Target, an ArsC family reductase from Pseudomonadota: MILYGIHNCDTVKKAKKLLDGYQVQYAYYDMRKHDVTERMVEDWLQSVSFEQLLNKRSTTWKNLTDLEKENPSVGLLCKYPTLIKRPVLENHGKVYVGLKLDEYEDMFSE

Starting design, a minibinder of 63 residues: QSFFELLRLILERLYKSGDFKRAYAILNYFMDEATDSESFYILAKMYQRANDREEEYRRRRNQ

The predicted pose of the binder on its target:
């Protein structure tokens, strides 16, 4: 599985601790260190909606133009990865956005 | 390109023998060494495959 996040993000740190507690082997993808490609985001959109991915609480979102806010795109997420809700967990071809304890328990408690 | 093909072959041997601990150690080593995003992403996808193969291996053993 792949955990996508940004270093020093509190929810990402909590997700890592949770996965470590289940003794799950995962790859960590730092979206500030490594590129977020359109192909990568388009693959995520097979499991989740664009609205589920979009982080409207970020300073990046608040600083966008009105036109950009009206019509956000996959390209915009790739340009500004802080617009992506964190963490993103890719497991068995499915994608889970945000840290939702019940989803992680359903995947790993057994 | 030939490096990743060789790495996949080595990992598949480890999966077949059930040595997933060594497979993850090798993947972690190369992910720590990767400097470009494309190589890192390829390795991360190989990590995903290792998980799937480990789960398959354990399931077959418990049958």
């Amino acid at each position: 599985m792949i955990l996508y996040g940004i270093h020093n993000c509190d929810t990402v740190k909590k997700a890592k601790k949770l996965l470590d507690g289940y003794q799950v082997q995962y790859a960590y993808y730092d979206m500030r260190k490594h590129d977020v490609t359109e192909r990568m985001v388009e693959d995520w959109l097979q499991s989740v909606s664009f609205e589920q991915l979009l982080n409207k609480r970020s300073t990046t979102w608040k600083n966008l133009t009105d036109l950009e806010k009206e019509n956000p795109s996959v390209g915009l997420l790739c340009k500004y990865p802080t617009l992506i809700k964190r963490p993103v967990l890719e497991n068995h071809g499915k994608v889970y956005v945000g840290l939702k304890l019940d989803e992680y328990e359903d995947m790993f408690s057994e | 390109q030939s490096f990743f093909e060789l790495l996949r072959l080595i990992l598949e041997r480890l999966y077949k023998s059930g040595d997933f601990k060594r497979a993850y150690a090798i993947l972690n080593y190369f992910m720590d060494e990767a400097t470009d995003s494309e190589s890192f992403y390829i390795l991360a996808k190989m990590y995903q495959r290792a998980n799937d193969r480990e789960e398959e291996y354990r399931r077959r053993r418990n049958q």

The site combined the target's strand residues Ile2, Ala27 to Tyr29 and Glu90 with loop residues such as Met1, Gln25, His34, Asp35 and His92, and with Met40 on a helix. The binder met it mainly through its third helix, with help from its second. All structures and outcomes here were computed, and none was confirmed by experiment.

The first design, with tyrosine in place of the binder's Lys45, was strongly disfavored by the calculation. The lysine had formed a salt bridge with the target's Glu90, which a neutral ring cannot reproduce. No reliable binding arrangement emerged, and the starting design remained the baseline.

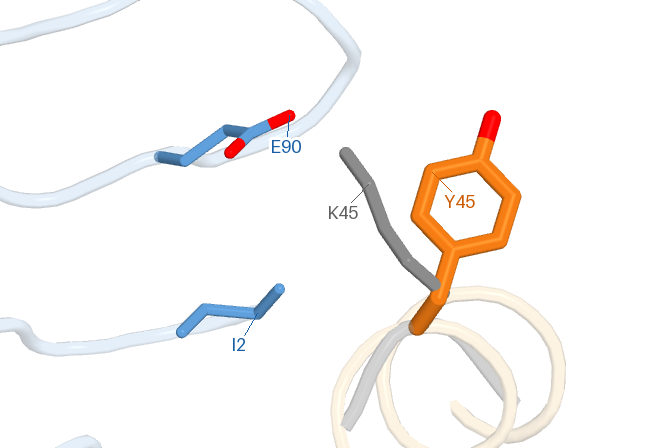
Tyrosine in place of Lys45 near the target's Ile2 and Glu90, with the old side chain gray, the new one orange and target residues blue. Throughout, dashed lines are the polar contacts of just the one model drawn; the description keeps to bonds found in a majority of the models.

Phenylalanine in place of Tyr47 was favored and became the baseline. The ring still lay against the target's Gln25, Tyr26 and Ala27, but the hydrogen bond to Gln25 went with the hydroxyl. That bond may not have repaid the cost of taking a polar group out of water.

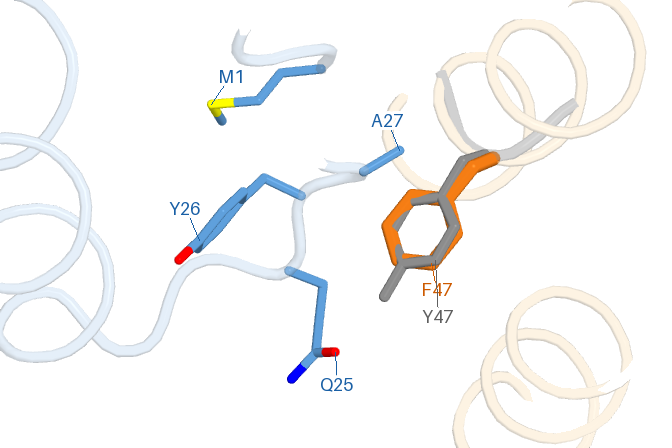
Phenylalanine in place of Tyr47, beside the target's Met1, Gln25, Tyr26 and Ala27.

Threonine in place of Asn51 was expected to help and was carried forward. Asparagine had hydrogen-bonded to the target backbone at Met1 and Gln25. Threonine kept the bond to Met1 and packed against Gln25, suggesting a good fit for a compact side chain with both a hydroxyl and a methyl group.

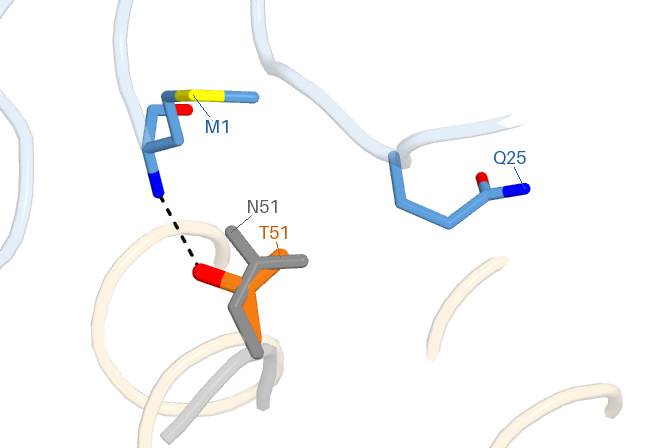
Threonine in place of Asn51, with the target's Met1 and Gln25.

Alanine in place of Ser39 made little difference, so the baseline stood. Neither residue touched the target consistently, although the binder's Ser37 gained a hydrogen bond to the target's His34.

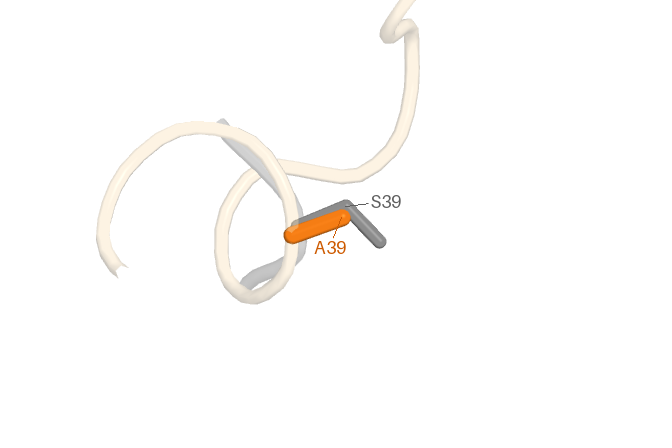
Alanine in place of Ser39, with no target residue close enough to draw.

Histidine in place of Tyr15 was likewise neutral and was not kept. This position on the first helix had no lasting target contact with either ring. A hydrogen bond from the binder's Gln48 to the backbone of the target's Glu90 appeared without evident benefit.

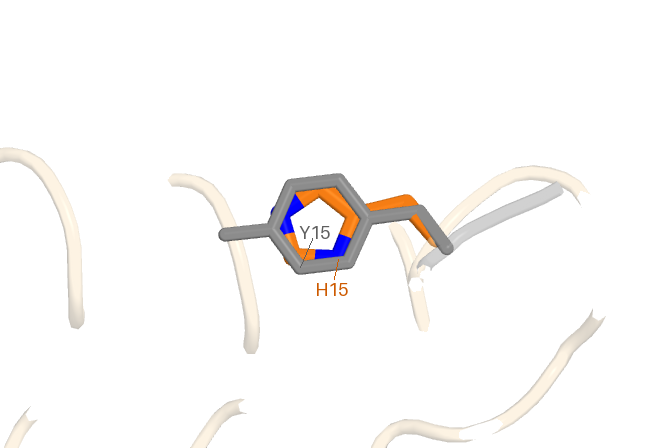
Histidine in place of Tyr15, with no target residue within drawing range.

Leucine in place of Ala44 was expected to hurt badly. Alanine had rested against the target's Ile2, whereas the leucine design could not be placed with confidence. The larger side chain probably lacked room between the helix and the target's strands.

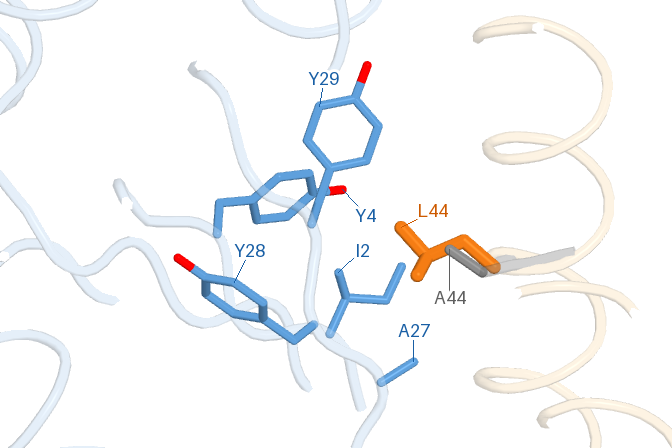
Leucine in place of Ala44, among the target's Ile2, Tyr4, Ala27, Tyr28 and Tyr29.

Alanine in place of Tyr41 was also heavily disfavored, and gave no dependable complex. The tyrosine had packed against the target's Tyr29 and Met40, and a methyl group presumably left too much of that hydrophobic surface uncovered.

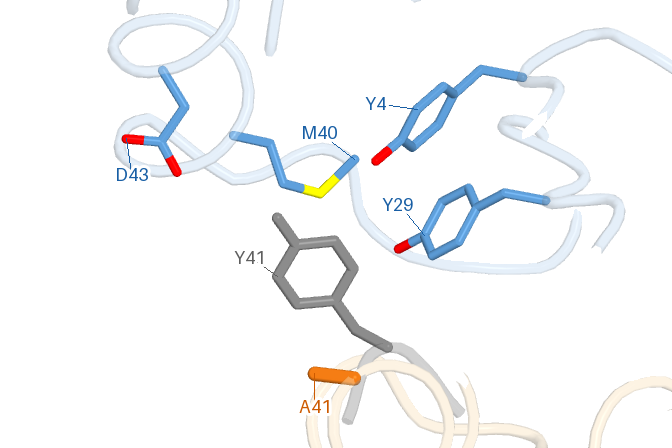
Alanine in place of Tyr41, near the target's Tyr4, Tyr29, Met40 and Asp43.

With phenylalanine in place of Met31, on the second helix, the design was disfavored. Both side chains touched the target's Ala27, so the contacts did not explain the decline.

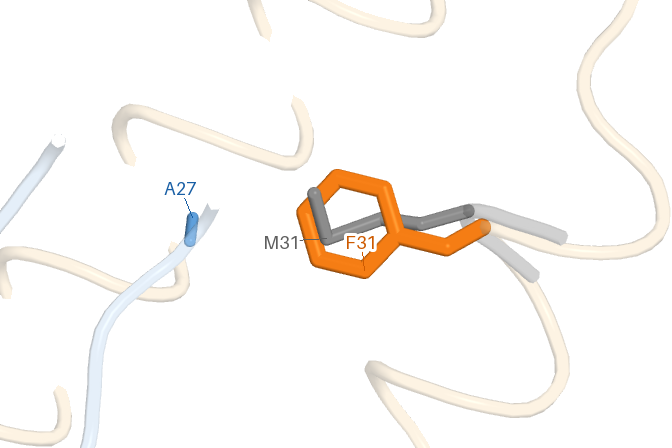
Phenylalanine in place of Met31, next to the target's Ala27.

Tyrosine in place of Gln48 was expected to hurt severely. Glutamine had packed against the target's Met1, Ile2 and Glu90 and hydrogen-bonded to Glu90. With tyrosine the binder's placement became uncertain, perhaps because the rigid ring was too bulky for this spot.

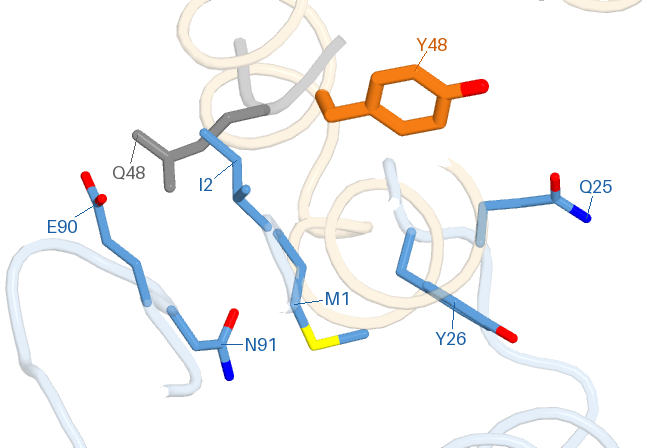
Tyrosine in place of Gln48, laid onto the earlier design's pose, with the target's Met1, Ile2, Gln25, Tyr26, Glu90 and Asn91.

Asparagine in place of Ser37 was disfavored. Serine had sat against the target's His34 and Asp35, bonding to the backbone of Asp35. Asparagine hydrogen-bonded to both residues, and the binder's Gln48 again reached the backbone of the target's Glu90. The contacts left the loss unexplained, a reminder that added hydrogen bonds need not improve a design.

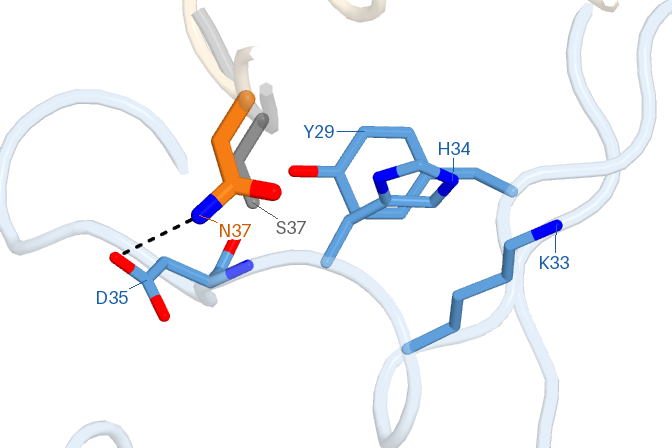
Asparagine in place of Ser37, by the target's Tyr29, Lys33, His34 and Asp35.

Phenylalanine in place of Thr51 was strongly disfavored. The ring touched the target's Met1, Val24 and Gln25 but could not keep threonine's hydrogen bond to the Met1 backbone. That loss, or the added bulk, apparently outweighed new hydrogen bonds from the binder's Ser37 and Gln48.

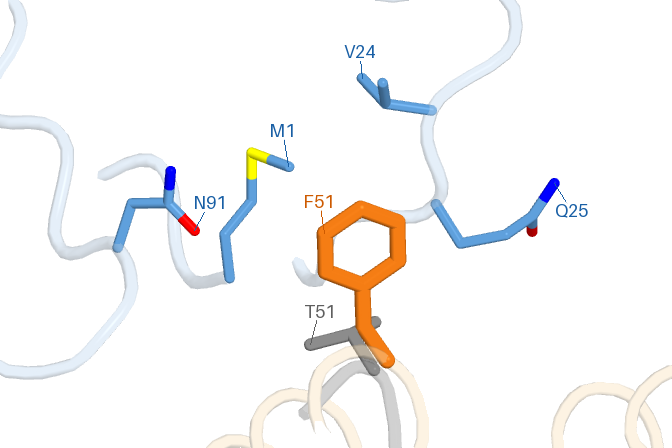
Phenylalanine in place of Thr51, with the target's Met1, Val24, Gln25 and Asn91.

The next design combined arginine in place of Leu6, tyrosine in place of Phe40 and alanine in place of Gln48. The calculation favored it, and all three entered the baseline. Position 6, on the first helix, made no steady target contact before or after. Tyr40 retained the packing against the target's Tyr29 and His34 and added a hydrogen bond to the backbone of Tyr28. Ala48 stayed against the target's Met1 and Ile2 but gave up Glu90, while the binder's Glu55 gained packing against the target's His92. Because the substitutions came together, none could be credited individually.

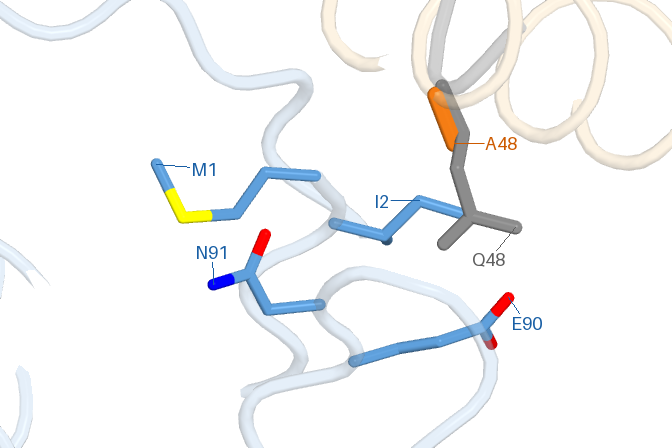
Alanine in place of Gln48, one of the combined substitutions, near the target's Met1, Ile2, Glu90 and Asn91.

Valine in place of Ala44 left the prediction about level and was not adopted. It extended the contact from the target's Ile2 to Ala27 and Tyr29, while the binder's Glu55 lost its packing against the target's His92. Position 44 seemed to have room for valine, though leucine, tried on an earlier baseline, had appeared too large.

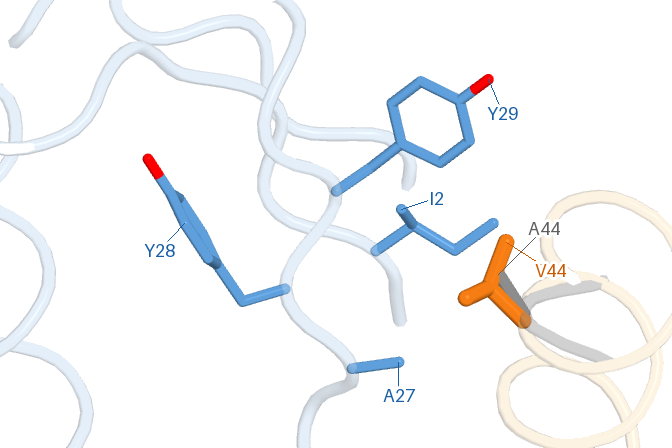
Valine in place of Ala44, facing the target's Ile2, Ala27, Tyr28 and Tyr29.

Tryptophan in place of Tyr40 was expected to hurt greatly. It packed against the target's Tyr28, Tyr29 and His34 without the backbone hydrogen bond to Tyr28, and the binder's Met31 lost contact with the target's Ala27. Phenylalanine had also lacked that bond, so the size of the indole was probably part of the problem.

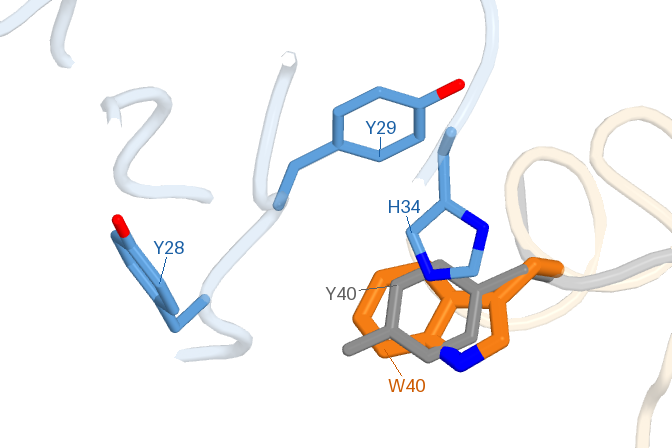
Tryptophan in place of Tyr40, alongside the target's Tyr28, Tyr29 and His34.

Tyrosine in place of Asp52 was neither favored nor disfavored, and aspartate stayed. Aspartate had touched and hydrogen-bonded to the target's His92. Tyrosine bonded to that residue's backbone and spread over Met1, Asn91 and His92. These gains may have been offset by packing lost at the binder's Met31 and Glu55.

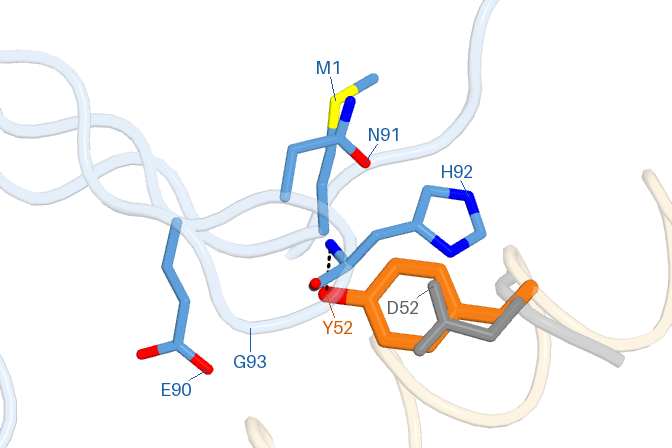
Tyrosine in place of Asp52, near the target's Met1, Glu90, Asn91, His92 and Gly93.

Methionine in place of Thr51 was disfavored by a wide margin. It touched the target's Met1 and Gln25 without the backbone hydrogen bond, and the binder's Asp52 and Glu55 no longer packed against the target's His92. A flexible side chain thus shared phenylalanine's fate, suggesting that this position needed a small group able to bond to the Met1 backbone.

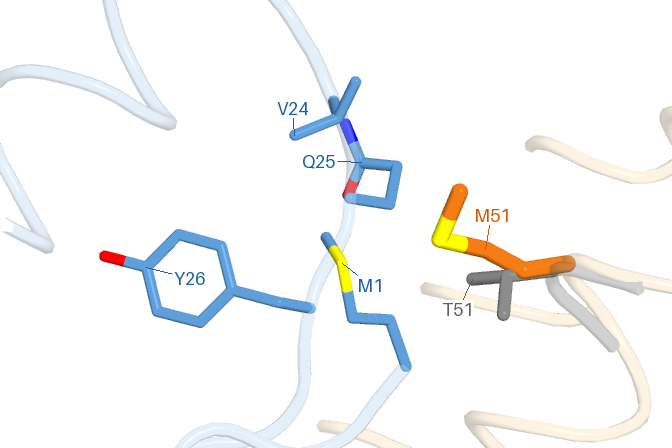
Methionine in place of Thr51, with the target's Met1, Val24, Gln25 and Tyr26.

Arginine in place of Lys45 produced essentially no change, and lysine was retained. Arginine gave up lysine's packing against the target's Ile2 but preserved the salt bridge to Glu90, so either positive side chain appeared to serve.

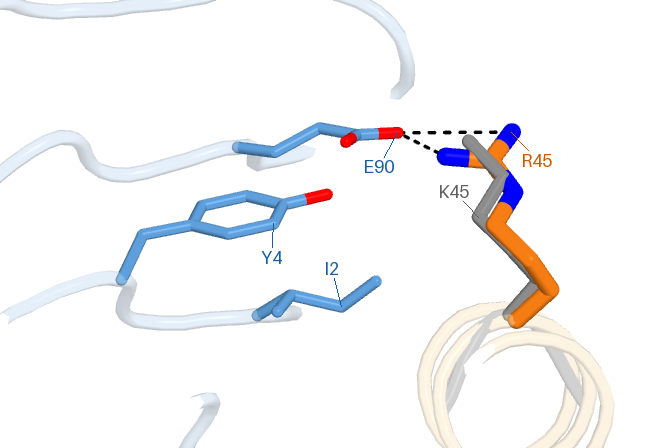
Arginine in place of Lys45, beside the target's Ile2, Tyr4 and Glu90.

Leucine in place of Lys45 was expected to do serious harm. The salt bridge to the target's Glu90 vanished, leucine only grazed Ile2, and the binder shifted, with its Glu55 losing packing against the target's His92. Together with the tyrosine and arginine designs, this pointed to positive charge as the requirement at position 45.

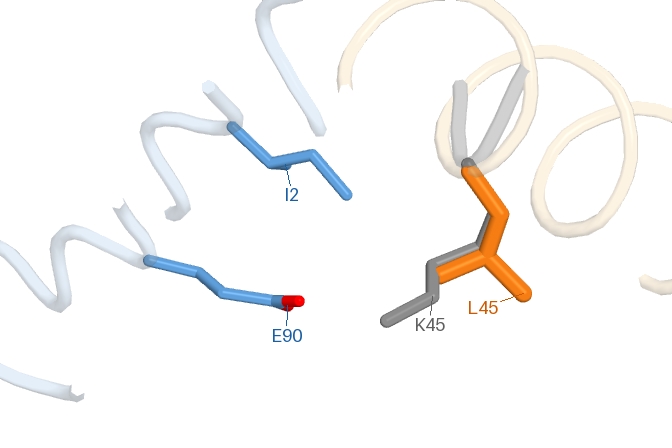
Leucine in place of Lys45, near the target's Ile2 and Glu90.

The best design overall carried Arg6, Tyr40, Phe47, Ala48 and Thr51. It was strongly favored over the start, and its interface was predicted with confidence.

Final sequence: QSFFERLRLILERLYKSGDFKRAYAILNYFMDEATDSESYYILAKMFARATDREEEYRRRRNQ

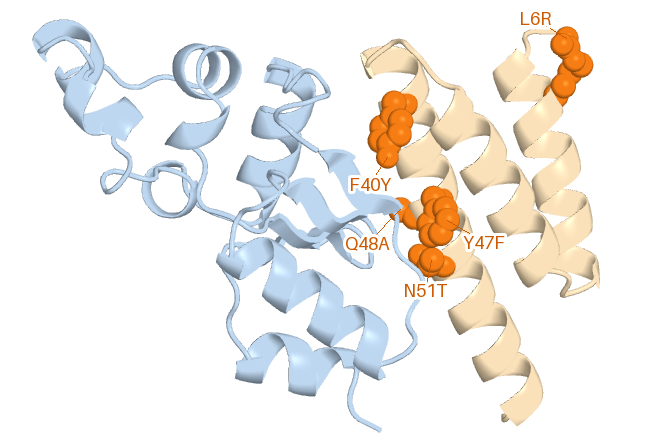
The whole final complex, with the target pale blue, the binder pale orange and the side chains that differ from the start as orange spheres.

For this target, the predictions favored an interface carried by the binder's third helix. They called for lysine or arginine at 45 opposite the target's Glu90, tyrosine at 41 over its Tyr29 and Met40, and phenylalanine at 47 along its Gln25 to Ala27. Threonine suited position 51, bonding to the backbone of the target's Met1. Near the target's Ile2, alanine or valine fitted at 44, and alanine or glutamine at 48. Tyrosine or phenylalanine served at 40, against the target's Tyr29 and His34. Serine was preferred to asparagine at 37 and methionine to phenylalanine at 31, while 15, 39 and 52 tolerated the substitutions tried. The changes to avoid most, by these predictions, were removing the charge at 45, stripping the ring from 41, and introducing bulkier side chains such as tryptophan at 40, leucine at 44, tyrosine at 48, or phenylalanine or methionine at 51.